User: The target is a DinB-like domain-containing protein from the Terrabacteria group: MLHPLVEQFRFTRREWLRGLEGLSDEDGARHFESMNCIAWTVGHLAWHEQRYWLQFGQNKILYPELNTTFAYGAPMSTPVLGEMLKIWHAVTRQADAFLNPLTTEALQAELLRAGQAVGQTVGSAMRRITYHYWYHIGEIQAIRQLLGHADLPEYVGDIEIEAPYRPE
The starting binder is an 81-residue minibinder: SIEELLWIIFYLQDILEDMLEELERRGDFDSELTQAVKEAIQKVIELAKRVIKNDISEEEIEKKIAELAEEVAELYEELNQ

Co-folded model of the target and the binder:
């Protein structure tokens, strides 16, 4: 059984993916003003999951190009949405090996970078990434409105079925 | 190994990004220090790209890492002045 915080994180990912359904690579490449495109946001979130759950959590880097393309301070880019989704799925599949066994105690432990504490707990990092997902869900909804899409998902989905409150 | 060298390069990138976030929290978007941190981030990204493309020798990678690490240490000291 997943820890309740991990369950909420998994729900967040599902809600984020729901907002991407039906998008073409062309739609995913569109920039409005100085905003990043949707495809970039997918790569950026894959980078977050790789950094925390693979790099810090498991001492591995699956796609080093994520660090050069989507990290903070990297120049703006226009990647291909379908390719970013494949990368995101590959990263999150491996991230789940780290996330699935997490306990309350493990969530309180500090993340390690090359064996050294980074000053952030696993649980705090999970909450930070959860907030980043919801921030970008709002951004994607706004971009899709600008694109003229009519059948946008309503947020939040059926939280009582999908991720009901459960105490730790 | 090349993977170990990429790990070190990305470690330096992490430190620099933390510095830039701290400068932004202080409201500093425009100082010489902020610009130097941004430039160092670009150097780290360019080195990482060369390593990923395998168009740079391991000896040259180690040399550039040492130079960047020294630069990062200097910037970090300046940040905490």
């Amino acid at each position: 059984m997943l820890h309740p915080l991990v369950e909420q994180f998994r729900f967040t990912r599902r809600e984020w993916l729901r907002g991407l359904e039906g998008l073409s690579d062309e739609d995913g490449a569109r920039h409005f003003e100085s905003m990043n495109c949707i495809a970039w946001t997918v790569g950026h979130l894959a980078w977050h999951e790789q950094r925390y759950w693979l790099q810090f959590g498991q001492n591995k880097i699956l796609y080093p190009e994520l660090n050069t393309t989507f990290a903070y301070g990297a120049p703006m880019s226009t990647p291909v949405l379908g390719e970013m989704l494949k990368i995101w799925h590959a990263v999150t599949r491996q991230a789940d090996a780290f996330l699935n066994p997490l306990t309350t105690e493990a969530l309180q432990a500090e993340l390690l970078r090359a064996g050294q504490a980074v000053g952030q707990t696993v649980g705090s990092a999970m909450r930070r990434i959860t907030y980043h997902y919801w921030y970008h869900i709002g951004e994607i909804q706004a971009i899709r409105q600008l694109l003229g899409h009519a059948d946008l998902p309503e947020y939040v989905g059926d939280i009582e079925i999908e991720a009901p409150y459960r105490p730790e | 190994s090349i993977e170990e060298l990429l790990w070190i390069i990305f470690y330096l990138q992490d430190i620099l990004e933390d510095m830039l976030e701290e400068l932004e929290r202080r409201g500093d978007f425009d100082s010489e220090l902020t610009q130097a941190v941004k430039e160092a981030i670009q150097k780290v990204i360019e080195l990482a790209k060369r390593v990923i493309k395998n168009d740079i020798s391991e000896e040259e990678i180690e040399k550039k890492i040492a130079e960047l690490a020294e630069e990062v240490a200097e910037l970090y000291e300046e940040l905490n002045q």
Where do they meet?

Advisor: Binder helices 1 and 2 face a target surface that includes Arg51, Gln55, Pro64, Asn67 and Thr68 in helices, and Ile61, Tyr72, Gly73, Ala74 and Arg113 in loops. Every structure and outcome here is computed, with no experimental confirmation.

User: The first trial is p.Glu21His, in helix 1, where the glutamate rests against target Tyr72. How would that binder be predicted to fare?

Advisor: Likely better than the starting design, so it becomes the parent sequence. His21 only grazes Tyr72, so the contacts don't explain the gain.

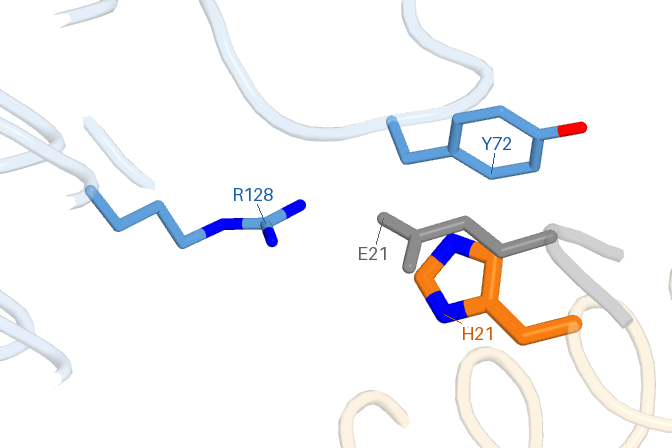
The p.Glu21His site with target Tyr72 and Arg128, showing the old side chain in gray, the new in orange and target residues in blue. In every panel, a dashed line is a polar contact in that particular model; the discussion ignores those that don't recur across predictions.

User: Binder Phe10 lies against target Ile61, Pro64 and Asn67, while Ala48 in helix 2 brushes target Thr68. With p.Phe10His and p.Ala48Gln, would the modelled complex be more or less stable?

Advisor: Much less stable, with no reliable placement of the binder. Histidine may suit that largely nonpolar patch poorly, or glutamine may crowd position 48; the trial cannot separate them.

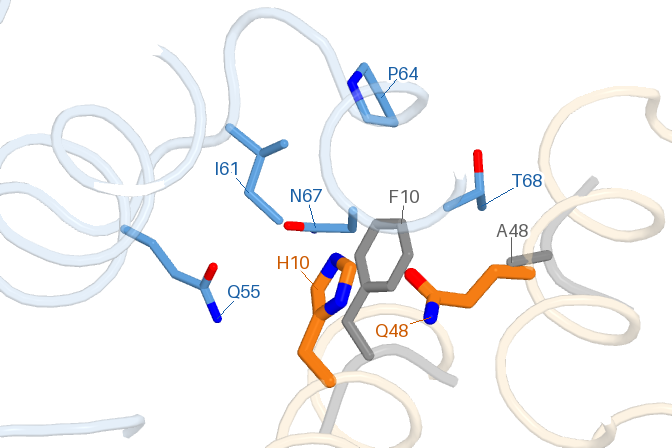
The p.Phe10His and p.Ala48Gln sites with target Ile61, Pro64, Asn67 and Thr68.

User: In helix 2, Ile41 skims target Tyr72, and Ile45 and Lys49 both lean on target Thr68. Predict how p.Ile41Leu, p.Ile45Met and p.Lys49Arg together shift affinity.

Advisor: Upward in the prediction, and all three join the parent sequence. Leu41 still just skims Tyr72, Met45 settles on target Ala74, and Arg49 keeps the Thr68 contact while hydrogen-bonding to its backbone. Longer side chains may reach this surface better, though no single mutation can take the credit.

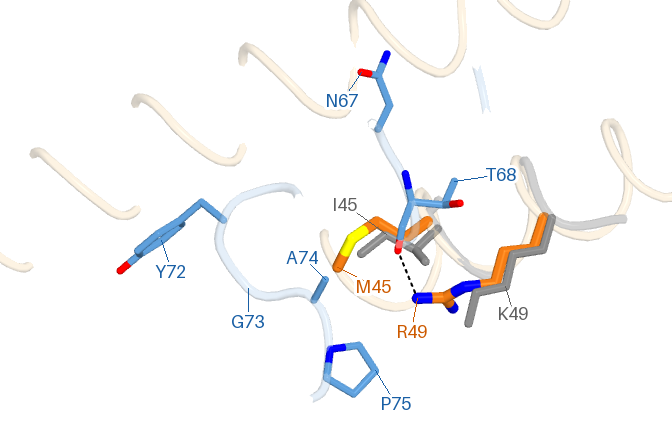
The p.Ile45Met and p.Lys49Arg sites with target Thr68, Gly73 and Ala74.

User: Imagine p.Phe10Asn with p.Ala48Arg, replacing the ring on target Ile61, Pro64 and Asn67 and the methyl beside Thr68. How would predicted affinity compare?

Advisor: Far lower than the parent sequence's, and no trustworthy complex emerges. Asparagine gives up the aromatic surface and arginine adds bulk and charge, so either could be responsible.

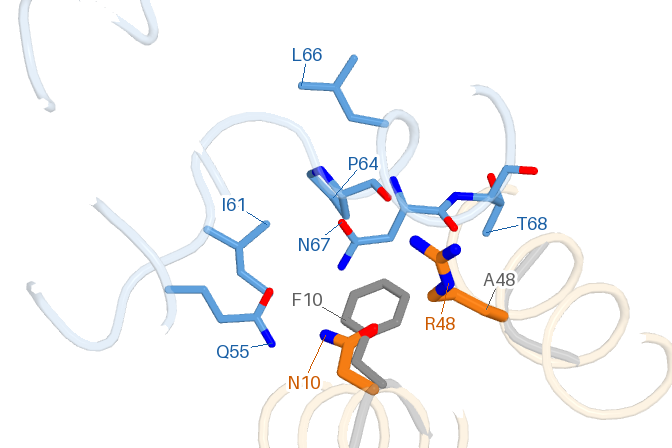
The p.Phe10Asn and p.Ala48Arg variant laid onto the earlier design's pose, with target Ile61, Pro64, Asn67 and Thr68.

User: Ile52, in binder helix 2, sits on target Pro64. Does p.Ile52Glu compromise predicted binding?

Advisor: Yes, severely, leaving the binder's position uncertain. A carboxylate is probably a poor partner for proline's nonpolar ring, especially with target Glu65 nearby.

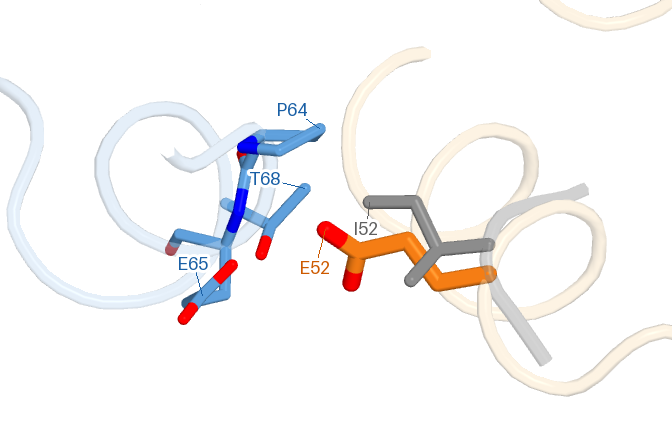
The p.Ile52Glu site with target Pro64, Glu65 and Thr68.

User: Were the binder to carry p.Ala48Pro alone, at that light contact with target Thr68, how would it be expected to fare?

Advisor: Far worse than the parent sequence, with no dependable binding arrangement. Proline lacks the backbone hydrogen a helix needs and probably distorts helix 2. That says little about how much room the position has.

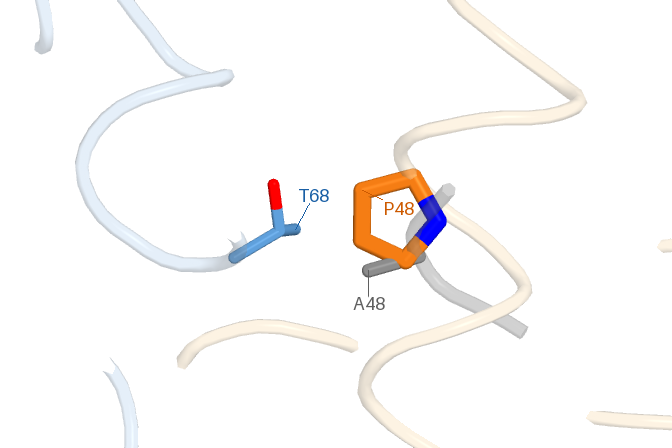
The p.Ala48Pro site with target Thr68.

User: If p.Ile52Thr replaced the isoleucine on target Pro64, would the computed complex be more or less stable?

Advisor: Less stable. Thr52 still meets Pro64, and binder Met45 picks up target Thr68. Threonine is branched like isoleucine but smaller and more polar. Together with the larger loss from glutamate, this suggests Pro64 favors a hydrophobic partner.

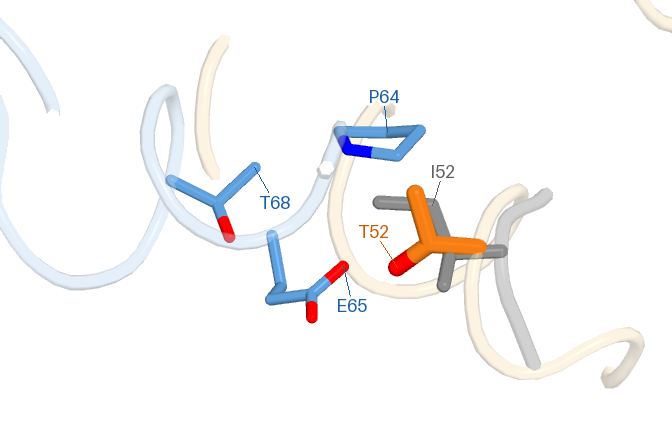
The p.Ile52Thr site with target Pro64, Glu65 and Thr68.

User: Gln13, in helix 1, hydrogen-bonds to the backbone of target Asn67, and Ala48 lies just beside Thr68. Which way do p.Gln13Phe and p.Ala48Leu move predicted affinity?

Advisor: Sharply downward, and the binder cannot be placed with confidence. Phenylalanine's side chain cannot make that hydrogen bond, and leucine may be too large. Every variant replacing Ala48 has fared badly, but only proline is tested alone.

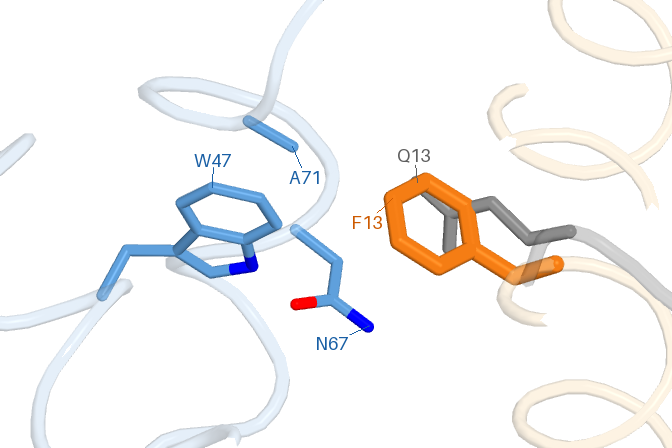
The p.Gln13Phe site with target Trp47, Asn67 and Ala71.

User: Along helix 1, Glu17 forms a salt bridge with target Arg51 and touches Tyr72, Asp18 pairs with target Arg113, and Glu24 hydrogen-bonds to Tyr72. Imagine p.Glu17Gln, p.Asp18Asn and p.Glu24Arg. How would modelled affinity compare?

Advisor: Roughly unchanged, so the parent sequence stays. Gln17 remains against Tyr72 and hydrogen-bonds to its backbone, Asn18 only brushes the target arginines, and Arg24 hardly reaches Tyr72. The new bond may offset the losses, or these charges may contribute little, as is common for exposed salt bridges.

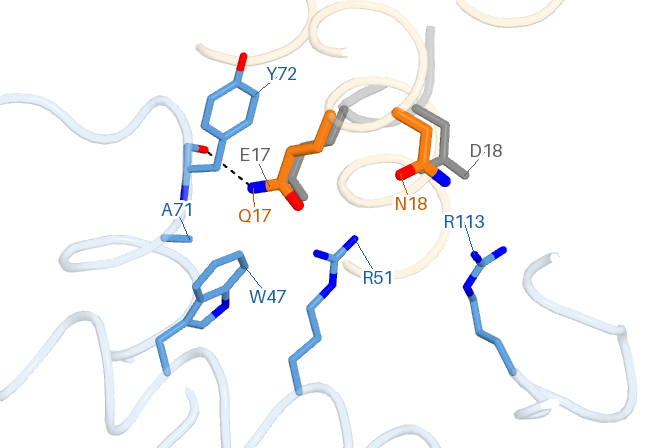
The p.Glu17Gln and p.Asp18Asn sites with target Arg51, Tyr72 and Arg113.

User: Neither Val44 in helix 2 nor Asp55 in a binder loop has a lasting target contact. Do p.Val44Ala and p.Asp55Glu compromise predicted binding?

Advisor: No, they improve it, and both enter the parent sequence. Neither new residue engages the target, and binder Arg49 even loses its bond to the Thr68 backbone, so the contacts offer no explanation. Alanine's stronger helix preference might help the binder's own fold.

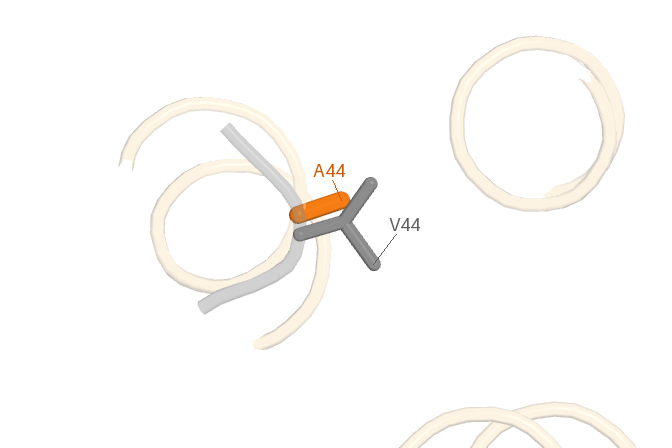
The p.Val44Ala site, with no target residue close enough to draw.

User: Glu32, in helix 2, also makes no consistent target contact. How would a binder carrying p.Glu32Pro be expected to fare?

Advisor: Likely on par with the parent sequence, and the mutation is not kept. Pro32 stays clear of the target too. It lies near the start of the helix, where proline is generally easier to accommodate than at a mid-helix position like 48.

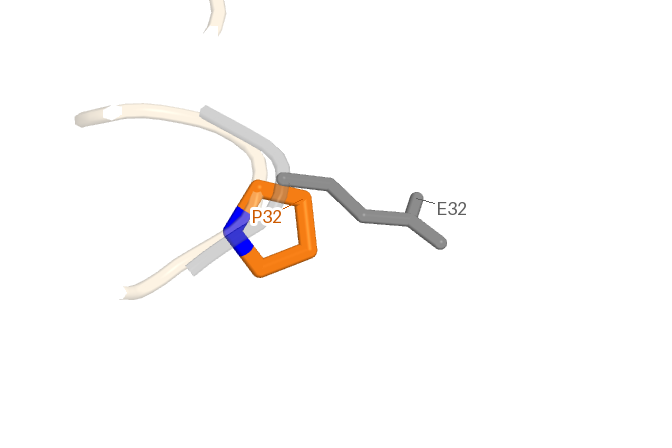
The p.Glu32Pro site, with no target residue near enough to show.

User: Binder Gln13 bonds to the target's Asn67 backbone. Asp14 and Glu17 both pair with target Arg51 and touch Arg113 and Tyr72, respectively. Would p.Gln13Leu, p.Asp14Asn and p.Glu17Ala make the predicted complex more or less stable?

Advisor: Far less stable, with no convincing docked structure. The side chain bonding to Asn67 disappears along with both acidic partners of Arg51. Position 17 lost its charge without overall harm in the earlier variant, so the cause may be position 13, position 14, alanine's small size or their combination.

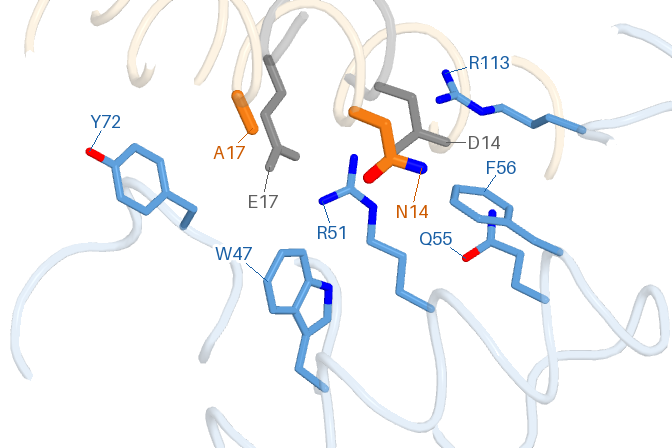
The p.Asp14Asn and p.Glu17Ala sites with target Arg51, Tyr72 and Arg113.

User: Trp7, in helix 1, spreads across target Gln55, Asn59, Lys60 and Ile61. Predict how p.Trp7Gln shifts affinity.

Advisor: Downward; predicted affinity drops. Gln7 keeps no persistent hold on the target, and a contact gained between binder Met45 and target Thr68 does not make up for it. The broad indole ring probably covers surface that glutamine cannot.

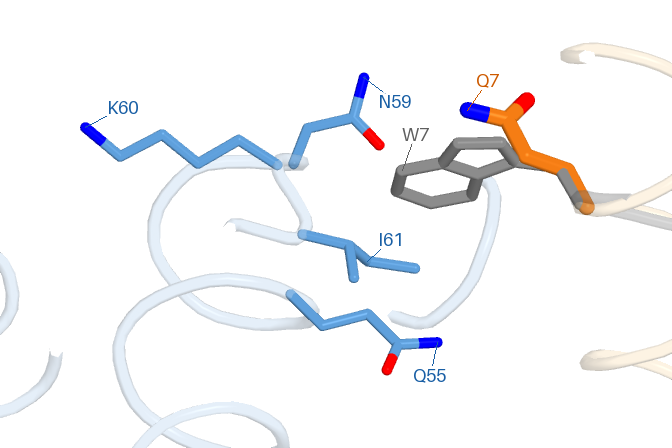
The p.Trp7Gln site with target Gln55, Asn59, Lys60 and Ile61.

User: Leu20 in helix 1 rests on target Tyr72, while Gln35 in helix 2 and Lys64 in helix 3 have no regular target contact. Imagine p.Leu20Ala, p.Gln35Lys and p.Lys64Glu. How would computed affinity compare?

Advisor: Higher, and this becomes the parent sequence. Ala20 still touches Tyr72, and binder Leu41 now presses against that ring too. The smaller residue may let the tyrosine nestle between the helices. Lys35 and Glu64 remain off the interface, but indirect contributions cannot be excluded.

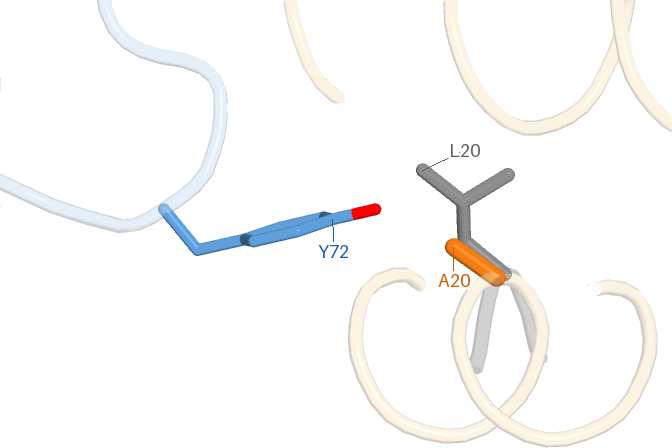
The p.Leu20Ala site with target Tyr72.

User: Binder Phe10 contacts target Ile61, Pro64 and Asn67, Tyr11 contacts Arg113 and Ala114, and Leu41 contacts Tyr72. Do p.Phe10Trp, p.Tyr11Phe and p.Leu41His compromise predicted binding?

Advisor: Yes, so they are not kept. Each new residue retains the same partners, but binder Arg49 comes away from target Thr68. A bulkier ring at 10 or a more polar residue at 41 might shift the fit, though the cause is unresolved.

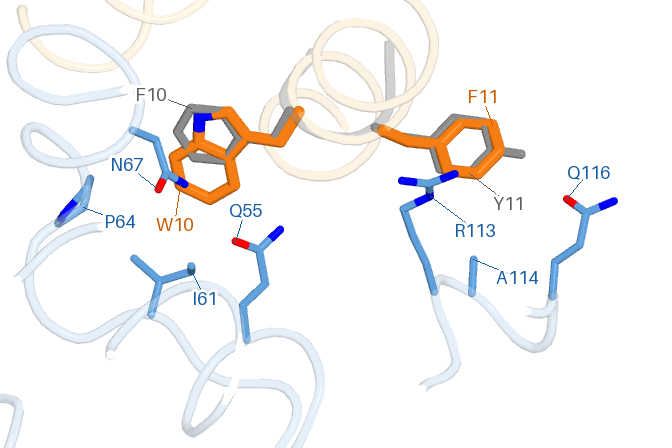
The p.Phe10Trp and p.Tyr11Phe sites with target Ile61, Pro64, Asn67, Arg113 and Ala114.

User: Which design is best overall?

Advisor: The one carrying p.Leu20Ala, p.Glu21His, p.Gln35Lys, p.Ile41Leu, p.Val44Ala, p.Ile45Met, p.Lys49Arg, p.Asp55Glu and p.Lys64Glu. It is predicted to bind far better than the start, with a confidently modelled interface.
Its sequence is: SIEELLWIIFYLQDILEDMAHELERRGDFDSELTKAVKEALQKAMELARRVIKNEISEEEIEKEIAELAEEVAELYEELNQ

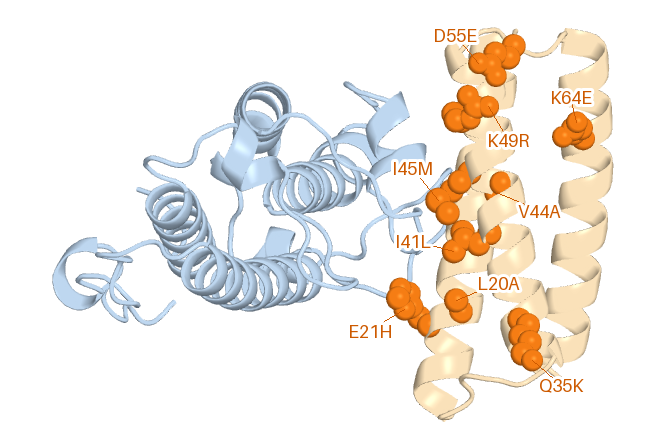
The whole final complex, with the target in pale blue, the binder in pale orange and side chains that differ from the start as orange spheres.

User: What does this target want from a binder?

Advisor: The predictions most clearly favor a large aromatic at binder position 7, over target Gln55 and Asn59 to Ile61, and a hydrophobic residue at 52, on target Pro64. With less certainty, since the evidence comes from combined mutations, they favor Phe10 on the Ile61 and Pro64 patch, Gln13 bonding to the Asn67 backbone, and Asp14 facing Arg51 and Arg113.

In the best model, binder Ala20, His21 and Leu41 surround target Tyr72, Gln42 bonds to the target's Gly73 backbone, and the long side chains of Met45 and Arg49 reach target Thr68, with Met45 also covering Gly73 and Ala74. The negative charges at binder positions 17, 18 and 24 appear negotiable.

The predictions argue against shrinking Trp7, making position 52 polar, putting proline in the middle of helix 2, and stripping the polar contacts at 13, 14 and 17 together. They also favor leaving position 48 as alanine, although the case against larger residues there remains circumstantial.